Nanobody design against a Campylobacter MIP18 family-like protein

The nanobody covers a surface made mostly of loops on the MIP18 family-like domain-containing protein of Campylobacter. Two loops and an adjoining helix present hydrophobic side chains alongside a glutamate, a serine and a threonine, and the footprint extends to the C-terminal end of the chain shown.

Target sequence: MIDKIYNELSKVVDPEIGFDIVSLGLIYDVKMQGDKAIVTMTFSTKSCPLHELILEWVQNAVQNVAKECEINLVWEPAWDISMAKEEVRNQLR

Starting nanobody: QLQLVESGGGLVQAGGSMRLSCAASRNIEDYLLGWHRQAPGKQRELVAKIYDDETDYADSVKGRFTISRDNTKNTVYLQMNSLKVEDTAVYYCAAFEIDEQEMYWGQGTQVTVSS

Predicted starting complex, target first:
């Protein structure tokens, strides 16, 4: 279940960096609470006009697999590029 | 399929000004547009972004750089004032297509700020 959720989340692209939110390390945690997926995540910047739309994309992606989705948007720890996968960091180097 | 071509880069003395242009191959009205830069040995970083009339800037350039666009010319601009040696980098134009979630990049233009 959780692996399928991460697969769906990888279809959501960060509009400022152009890589998916899983590869960027923006998904801090995914837990199941019964039939509900709880996604703890952040953003690469604190101000982006597309944040609300991205949260809709996350919700829709998770609900392709899970019955319900709750998003826990957090700002701590603050995201930085070191949290991204190595292959992403190498393309940005 | 969207193509972006930067121009306007070159050599400039510290304290000087320079304007970069990015010509798009089609209408850019519904894109999140941005300028990024990559200095030698550094990670590429977002410098400025614009969506609709909303703009934002990296702290290192705030007050010195201005992003703008002209939808009738399918062009994005970066006005760079009070240039510093640390602004030396290749500058890339970027456009994010909301409907397809696809990012497009230009090939970059070199900006060199000499002391």

However plausible they seem, all structures and binding effects here are computed rather than measured. Numbering is sequential along each chain and follows no antibody scheme. Every change is in the binder, and each mutant is built from and compared with the current lead, initially the starting nanobody.

The first mutant changes K to H at position 49 in CDR2. The lysine forms a salt bridge with target E16 and hydrogen bonds to target T45 and the S47 backbone. The mutant ranks about the same and is not kept. Histidine retains the S47 bond, hydrogen bonds to E16 and rests against target C48 and P49, which may offset losing the salt bridge and the T45 bond.

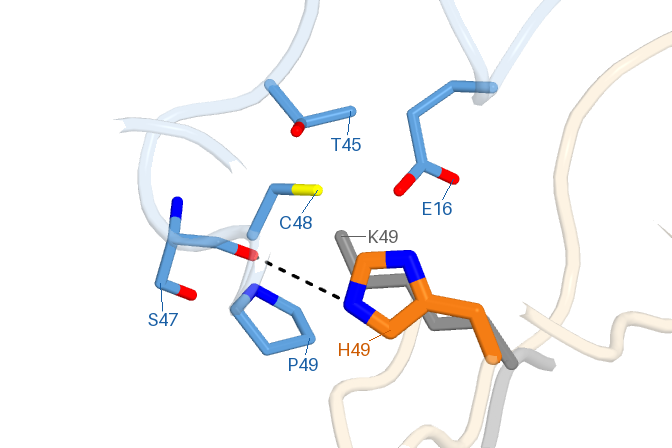
K to H at position 49, with the old side chain gray, the new one orange and target E16, T45, S47, C48 and P49 blue. These views use one predicted model apiece and draw its polar contacts as dashes; the text follows the consensus of the predictions, so the two can differ.

Y to K at position 51 replaces a CDR2 ring that lies against target P49 and L50. This ranks far worse, and the complex can no longer be modelled reliably. A flexible, charged side chain is probably a poor cover for that nonpolar patch.

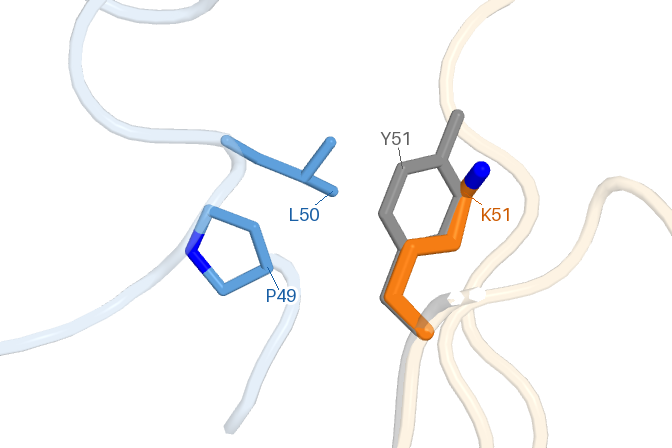
Y to K at position 51, overlaid on the earlier pose beside target P49 and L50.

In CDR3, I to M at position 98 alters a residue touching target L50 and W57. The change is computed to be strongly unfavorable, leaving the binder's placement uncertain. Methionine is also hydrophobic, so isoleucine's compact, branched shape seems to matter.

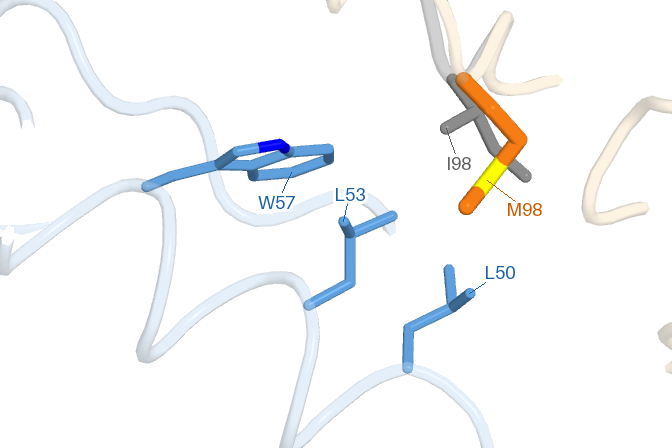
I to M at position 98, near target L50, L53 and W57.

With Y to N at position 51, a small amide replaces the ring on target P49 and L50. The mutant ranks much worse and yields no dependable structure of the complex. Like lysine, asparagine presumably lacks the broad face needed there.

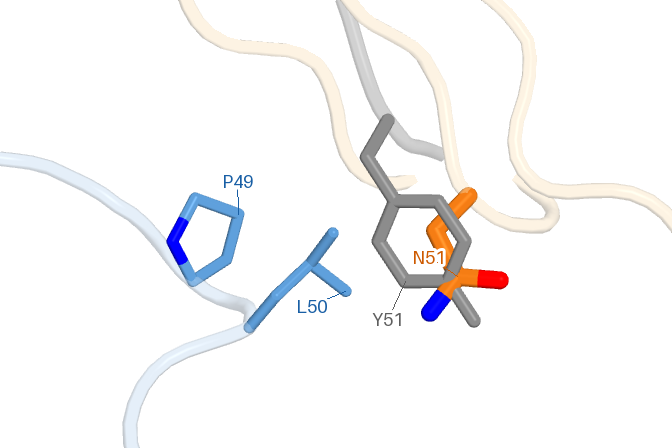
Y to N at position 51, beside target P49 and L50.

One mutant combines F to I at position 96, I to T at position 98 and Q to N at position 101. The original CDR3 residues together cover target V13, P15, L50 and W57. It ranks far worse, with no clear docking arrangement. Shrinking all three may leave this hydrophobic surface poorly filled, though their effects cannot be separated.

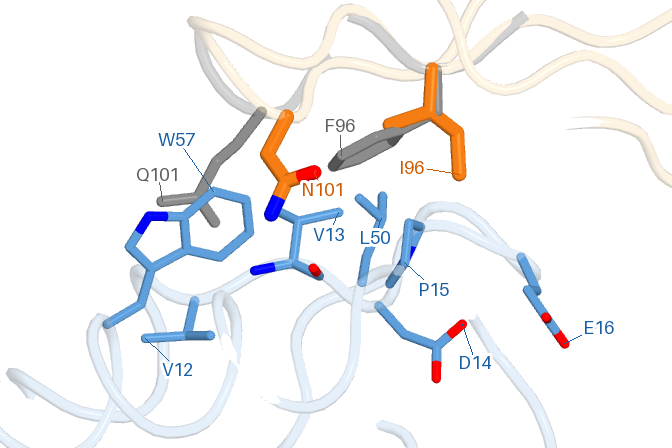
F to I at position 96 and Q to N at position 101, overlaid on the earlier pose near target V13, P15, L50 and W57.

Y to E at position 57 affects a CDR2 residue with no lasting target contact. The change is computed to be favorable, and this mutant becomes the current lead. Glutamate also stays off the target. Binder H36 gains a hydrogen bond to the target E16 backbone, but how the change brings that about is unclear.

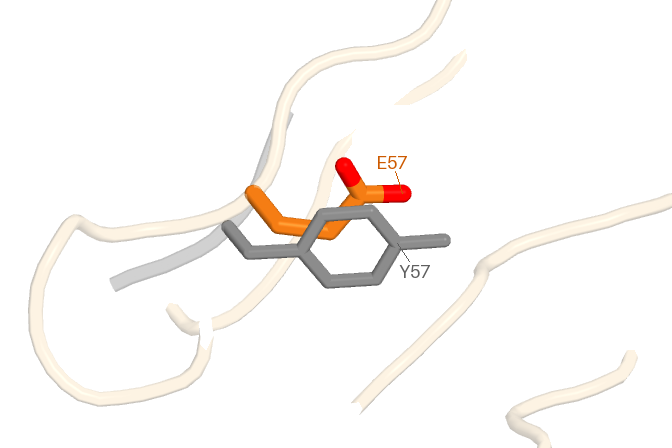
Y to E at position 57, with no target residue close enough to draw.

Next come D to R at position 52, D to S at position 99 and E to R at position 102, all CDR sites without persistent target contacts. Together they rank better and are carried forward. The new residues do not engage the target either. In the framework, Q38 gains packing against target R93, while Q43 loses contacts with target L92 and R93. The more positive charge might help, but the contacts do not explain the gain or single out one change.

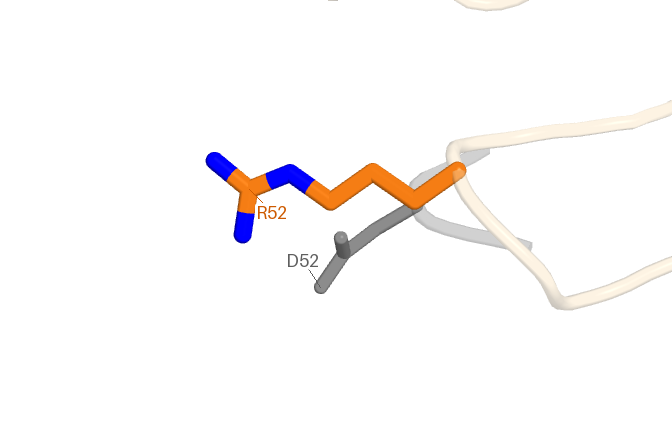
D to R at position 52, with no target residue within drawing range.

M to N at position 103 replaces the CDR3 side chain lying along target E16, I17 and G18. The result ranks far worse, and no trustworthy complex emerges. Asparagine is probably too short and polar to cover this loop.

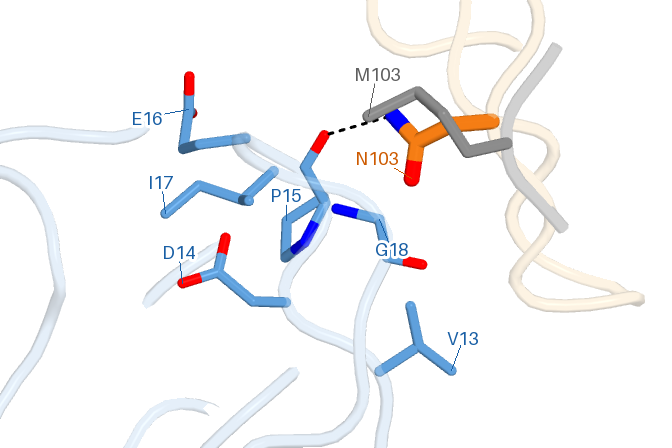
M to N at position 103, beside the target loop from V13 to G18.

I to V at position 98 trims the side chain that meets target L50 and W57. The change is computed to be roughly neutral, and the current lead keeps isoleucine. Valine reaches both residues, although binder Q38 loses its packing against target R93. Compact branching appears more important than the extra carbon.

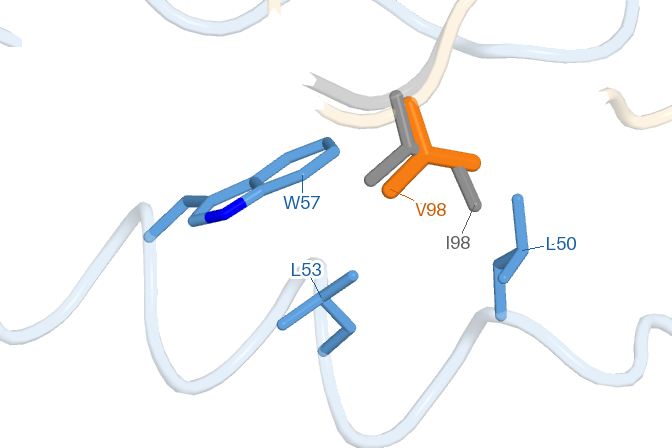
I to V at position 98, near target L50, L53 and W57.

In CDR1, L to V at position 33 shortens a residue that has no regular contact with the target. This mutant ranks better and becomes the current lead. Valine makes no steady contact either, but binder K49 now packs against target S47 and bonds to its side chain instead of its backbone. Binder D56 also recovers its hydrogen bond to that serine. The benefit may be indirect, through a small shift in the neighboring CDR2.

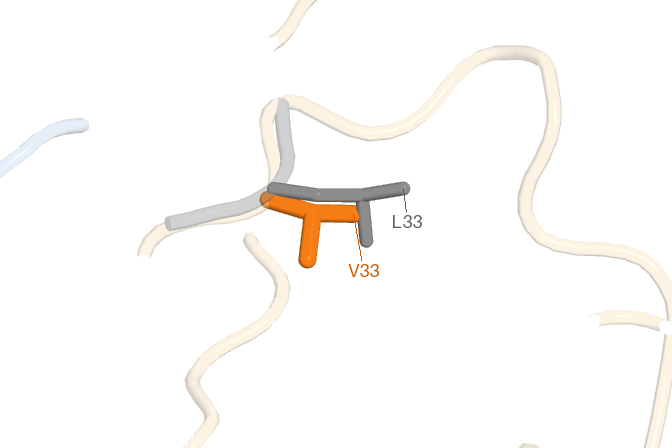
L to V at position 33, with no target residue near enough to show.

L to D at position 32 alters a CDR1 residue that now touches target E16, P49 and L50. It is computed to be highly unfavorable, and the binder has no well-defined position. Aspartate likely removes nonpolar packing while bringing a negative charge close to that of E16.

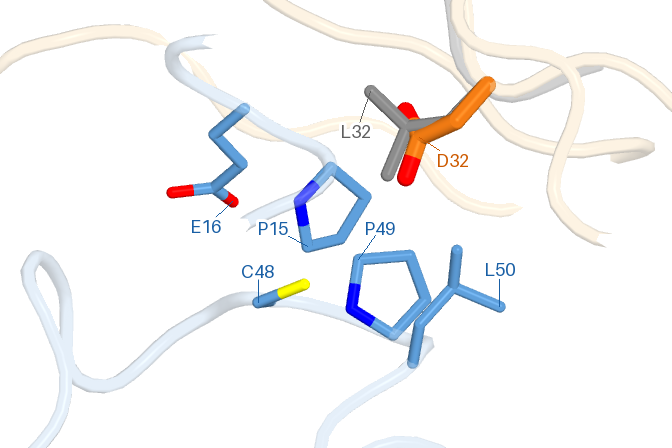
L to D at position 32, overlaid on the earlier pose near target E16, P49 and L50.

F to M at position 96 exchanges the ring set against target V13, P15 and W57. The mutant ranks much worse, without a reliable model of the interface. A flat, rigid ring probably fits against proline and tryptophan better than a flexible chain does.

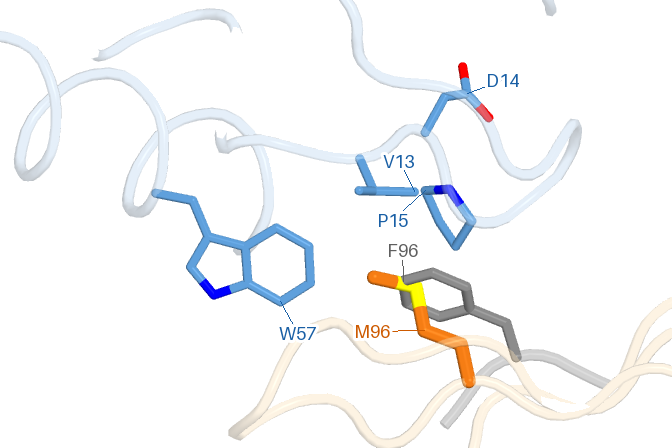
F to M at position 96, among target V13, D14, P15 and W57.

Q to F at position 101 replaces a glutamine that hydrogen bonds to the target V13 backbone and leans on V13 and W57. This ranks far worse and leaves the docking unresolved. Phenylalanine cannot supply that bond, and its bulk may fit poorly.

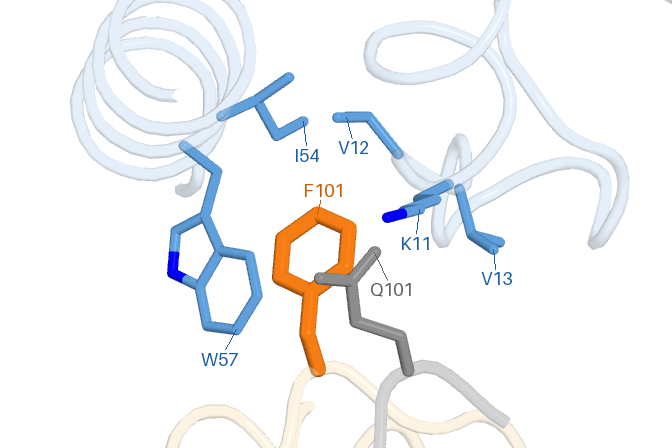
Q to F at position 101, near target V12, V13, I54 and W57.

I to F at position 98 puts a ring where isoleucine contacts target L50 and W57. The change is computed to be strongly unfavorable. Phenylalanine keeps both contacts and adds target L53, but binder L32 leaves target P49, and binder K49 loses its hydrogen bonds to target T45 and S47. The larger residue seems to displace the neighboring interface.

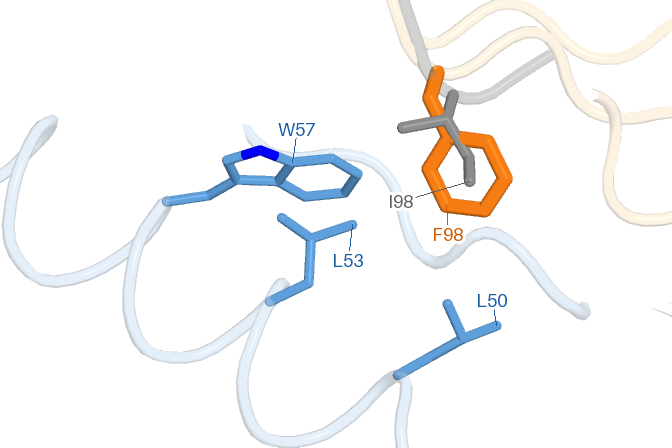
I to F at position 98, beside target L50, L53 and W57.

Q to P at position 101 swaps out the amide that bonds to the target V13 backbone and lies by W57. The mutant ranks far worse. Proline touches only W57, and although binder K49 gains a bond to the target S47 backbone, losing the hold on V13 probably outweighs it.

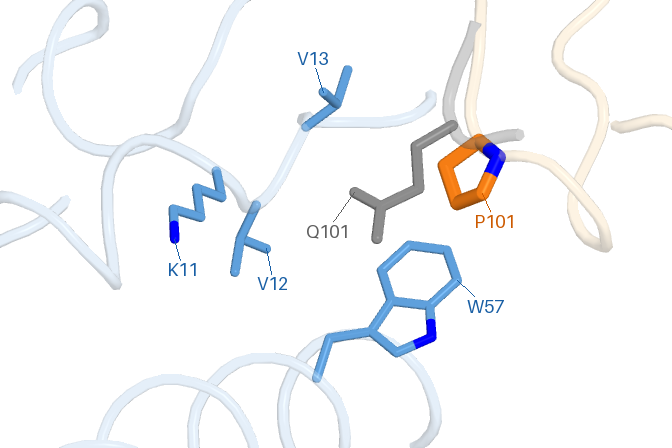
Q to P at position 101, near target K11, V12, V13 and W57.

E to W at position 54 enlarges a CDR2 residue that only grazes target P49. The ranking is essentially unchanged, so the current lead stays. Tryptophan lies against target S47, C48 and P49, but binder K49 and D56 lose their bonds to the S47 side chain, with K49 switching to its backbone. The gains and losses may cancel.

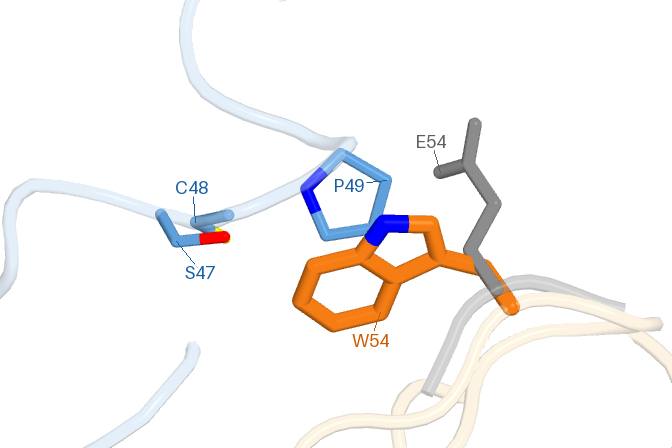
E to W at position 54, beside target S47, C48 and P49.

M to D at position 103 puts an acid where methionine covers target E16, I17 and G18. It ranks much worse, and no convincing complex is predicted. Aspartate is short and polar like asparagine, and may also repel E16.

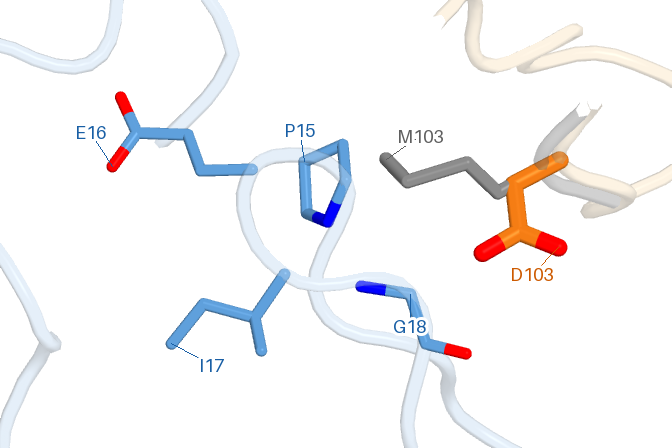
M to D at position 103, overlaid on the earlier pose along target P15 to G18.

Q to W at position 101 brings a large ring to glutamine's site on target V13 and W57. This is computed to be very unfavorable. Tryptophan keeps a bond to the V13 backbone and additionally reaches target V12, P15, L53 and I54. However, binder F96 and I98 both lose target W57, and binder K49 loses target T45. Its bulk apparently disrupts more valuable contacts than it adds.

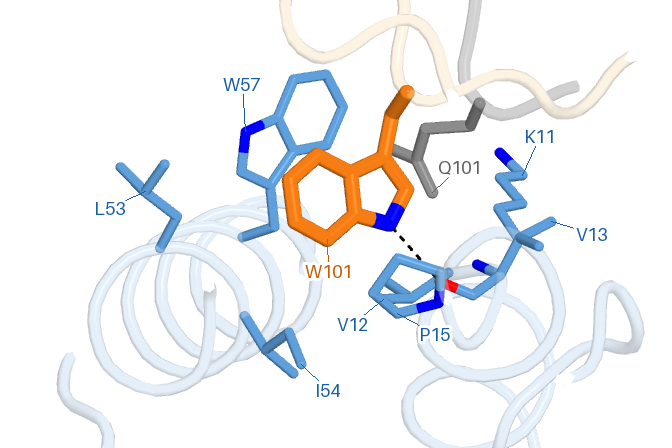
Q to W at position 101, among target V12, V13, P15, L53, I54 and W57.

Another mutant joins L to F at position 32, I to P at position 98 and R to P at position 102. The leucine touches target E16, P49 and L50, the isoleucine touches target L50 and W57, and the arginine has no stable contact. The combination ranks far worse and cannot be placed with confidence. Prolines may distort CDR3 and phenylalanine may crowd its site, but no single cause is isolated.

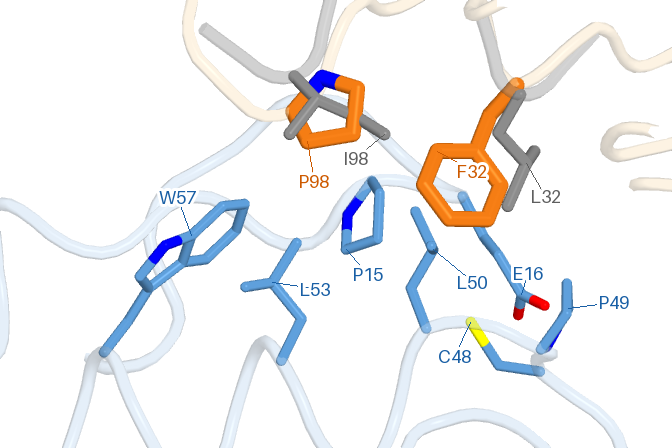
L to F at position 32 and I to P at position 98, overlaid on the earlier pose near target E16, P49, L50 and W57.

The best design overall ranks far better than the start and has a confidently predicted interface. It carries L to V at position 33, D to R at position 52, Y to E at position 57, D to S at position 99 and E to R at position 102.

Final nanobody: QLQLVESGGGLVQAGGSMRLSCAASRNIEDYLVGWHRQAPGKQRELVAKIYRDETDEADSVKGRFTISRDNTKNTVYLQMNSLKVEDTAVYYCAAFEISEQRMYWGQGTQVTVSS

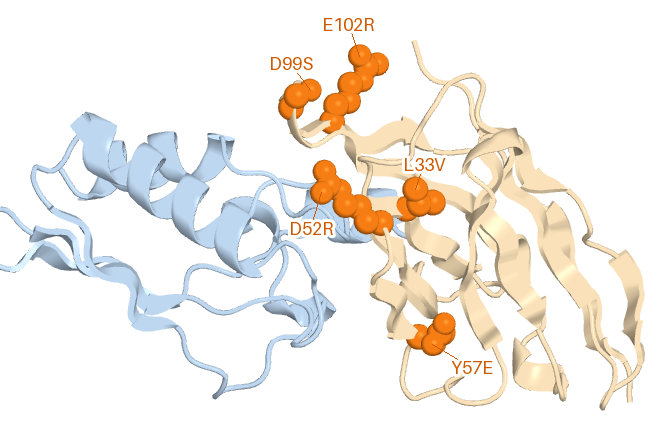
The final complex, with the target pale blue, the binder pale orange and side chains that differ from the start as orange spheres.

Against this target, the predictions favor a closely fitted CDR3. That means an aromatic F96 on target V13, P15 and W57, a compact isoleucine or valine at position 98, a slim Q101 bonding to the target V13 backbone, and a long, nonpolar M103 along target E16 to G18. Binder L32 and Y51 supply hydrophobic cover for target P49 and L50. Binder position 49 suits a hydrogen bond donor, lysine or histidine, facing target E16 and S47. Framework Q38, Q43 and R44 hold the target's C-terminal backbone, though they are not varied here.

The predictions argue against placing charged or small polar residues at the hydrophobic contacts, and against large rings at binder positions 98 and 101, even when these touch more of the target. They favor preserving the contact residues and adjusting positions outside the direct interface, where all the computed gains arise.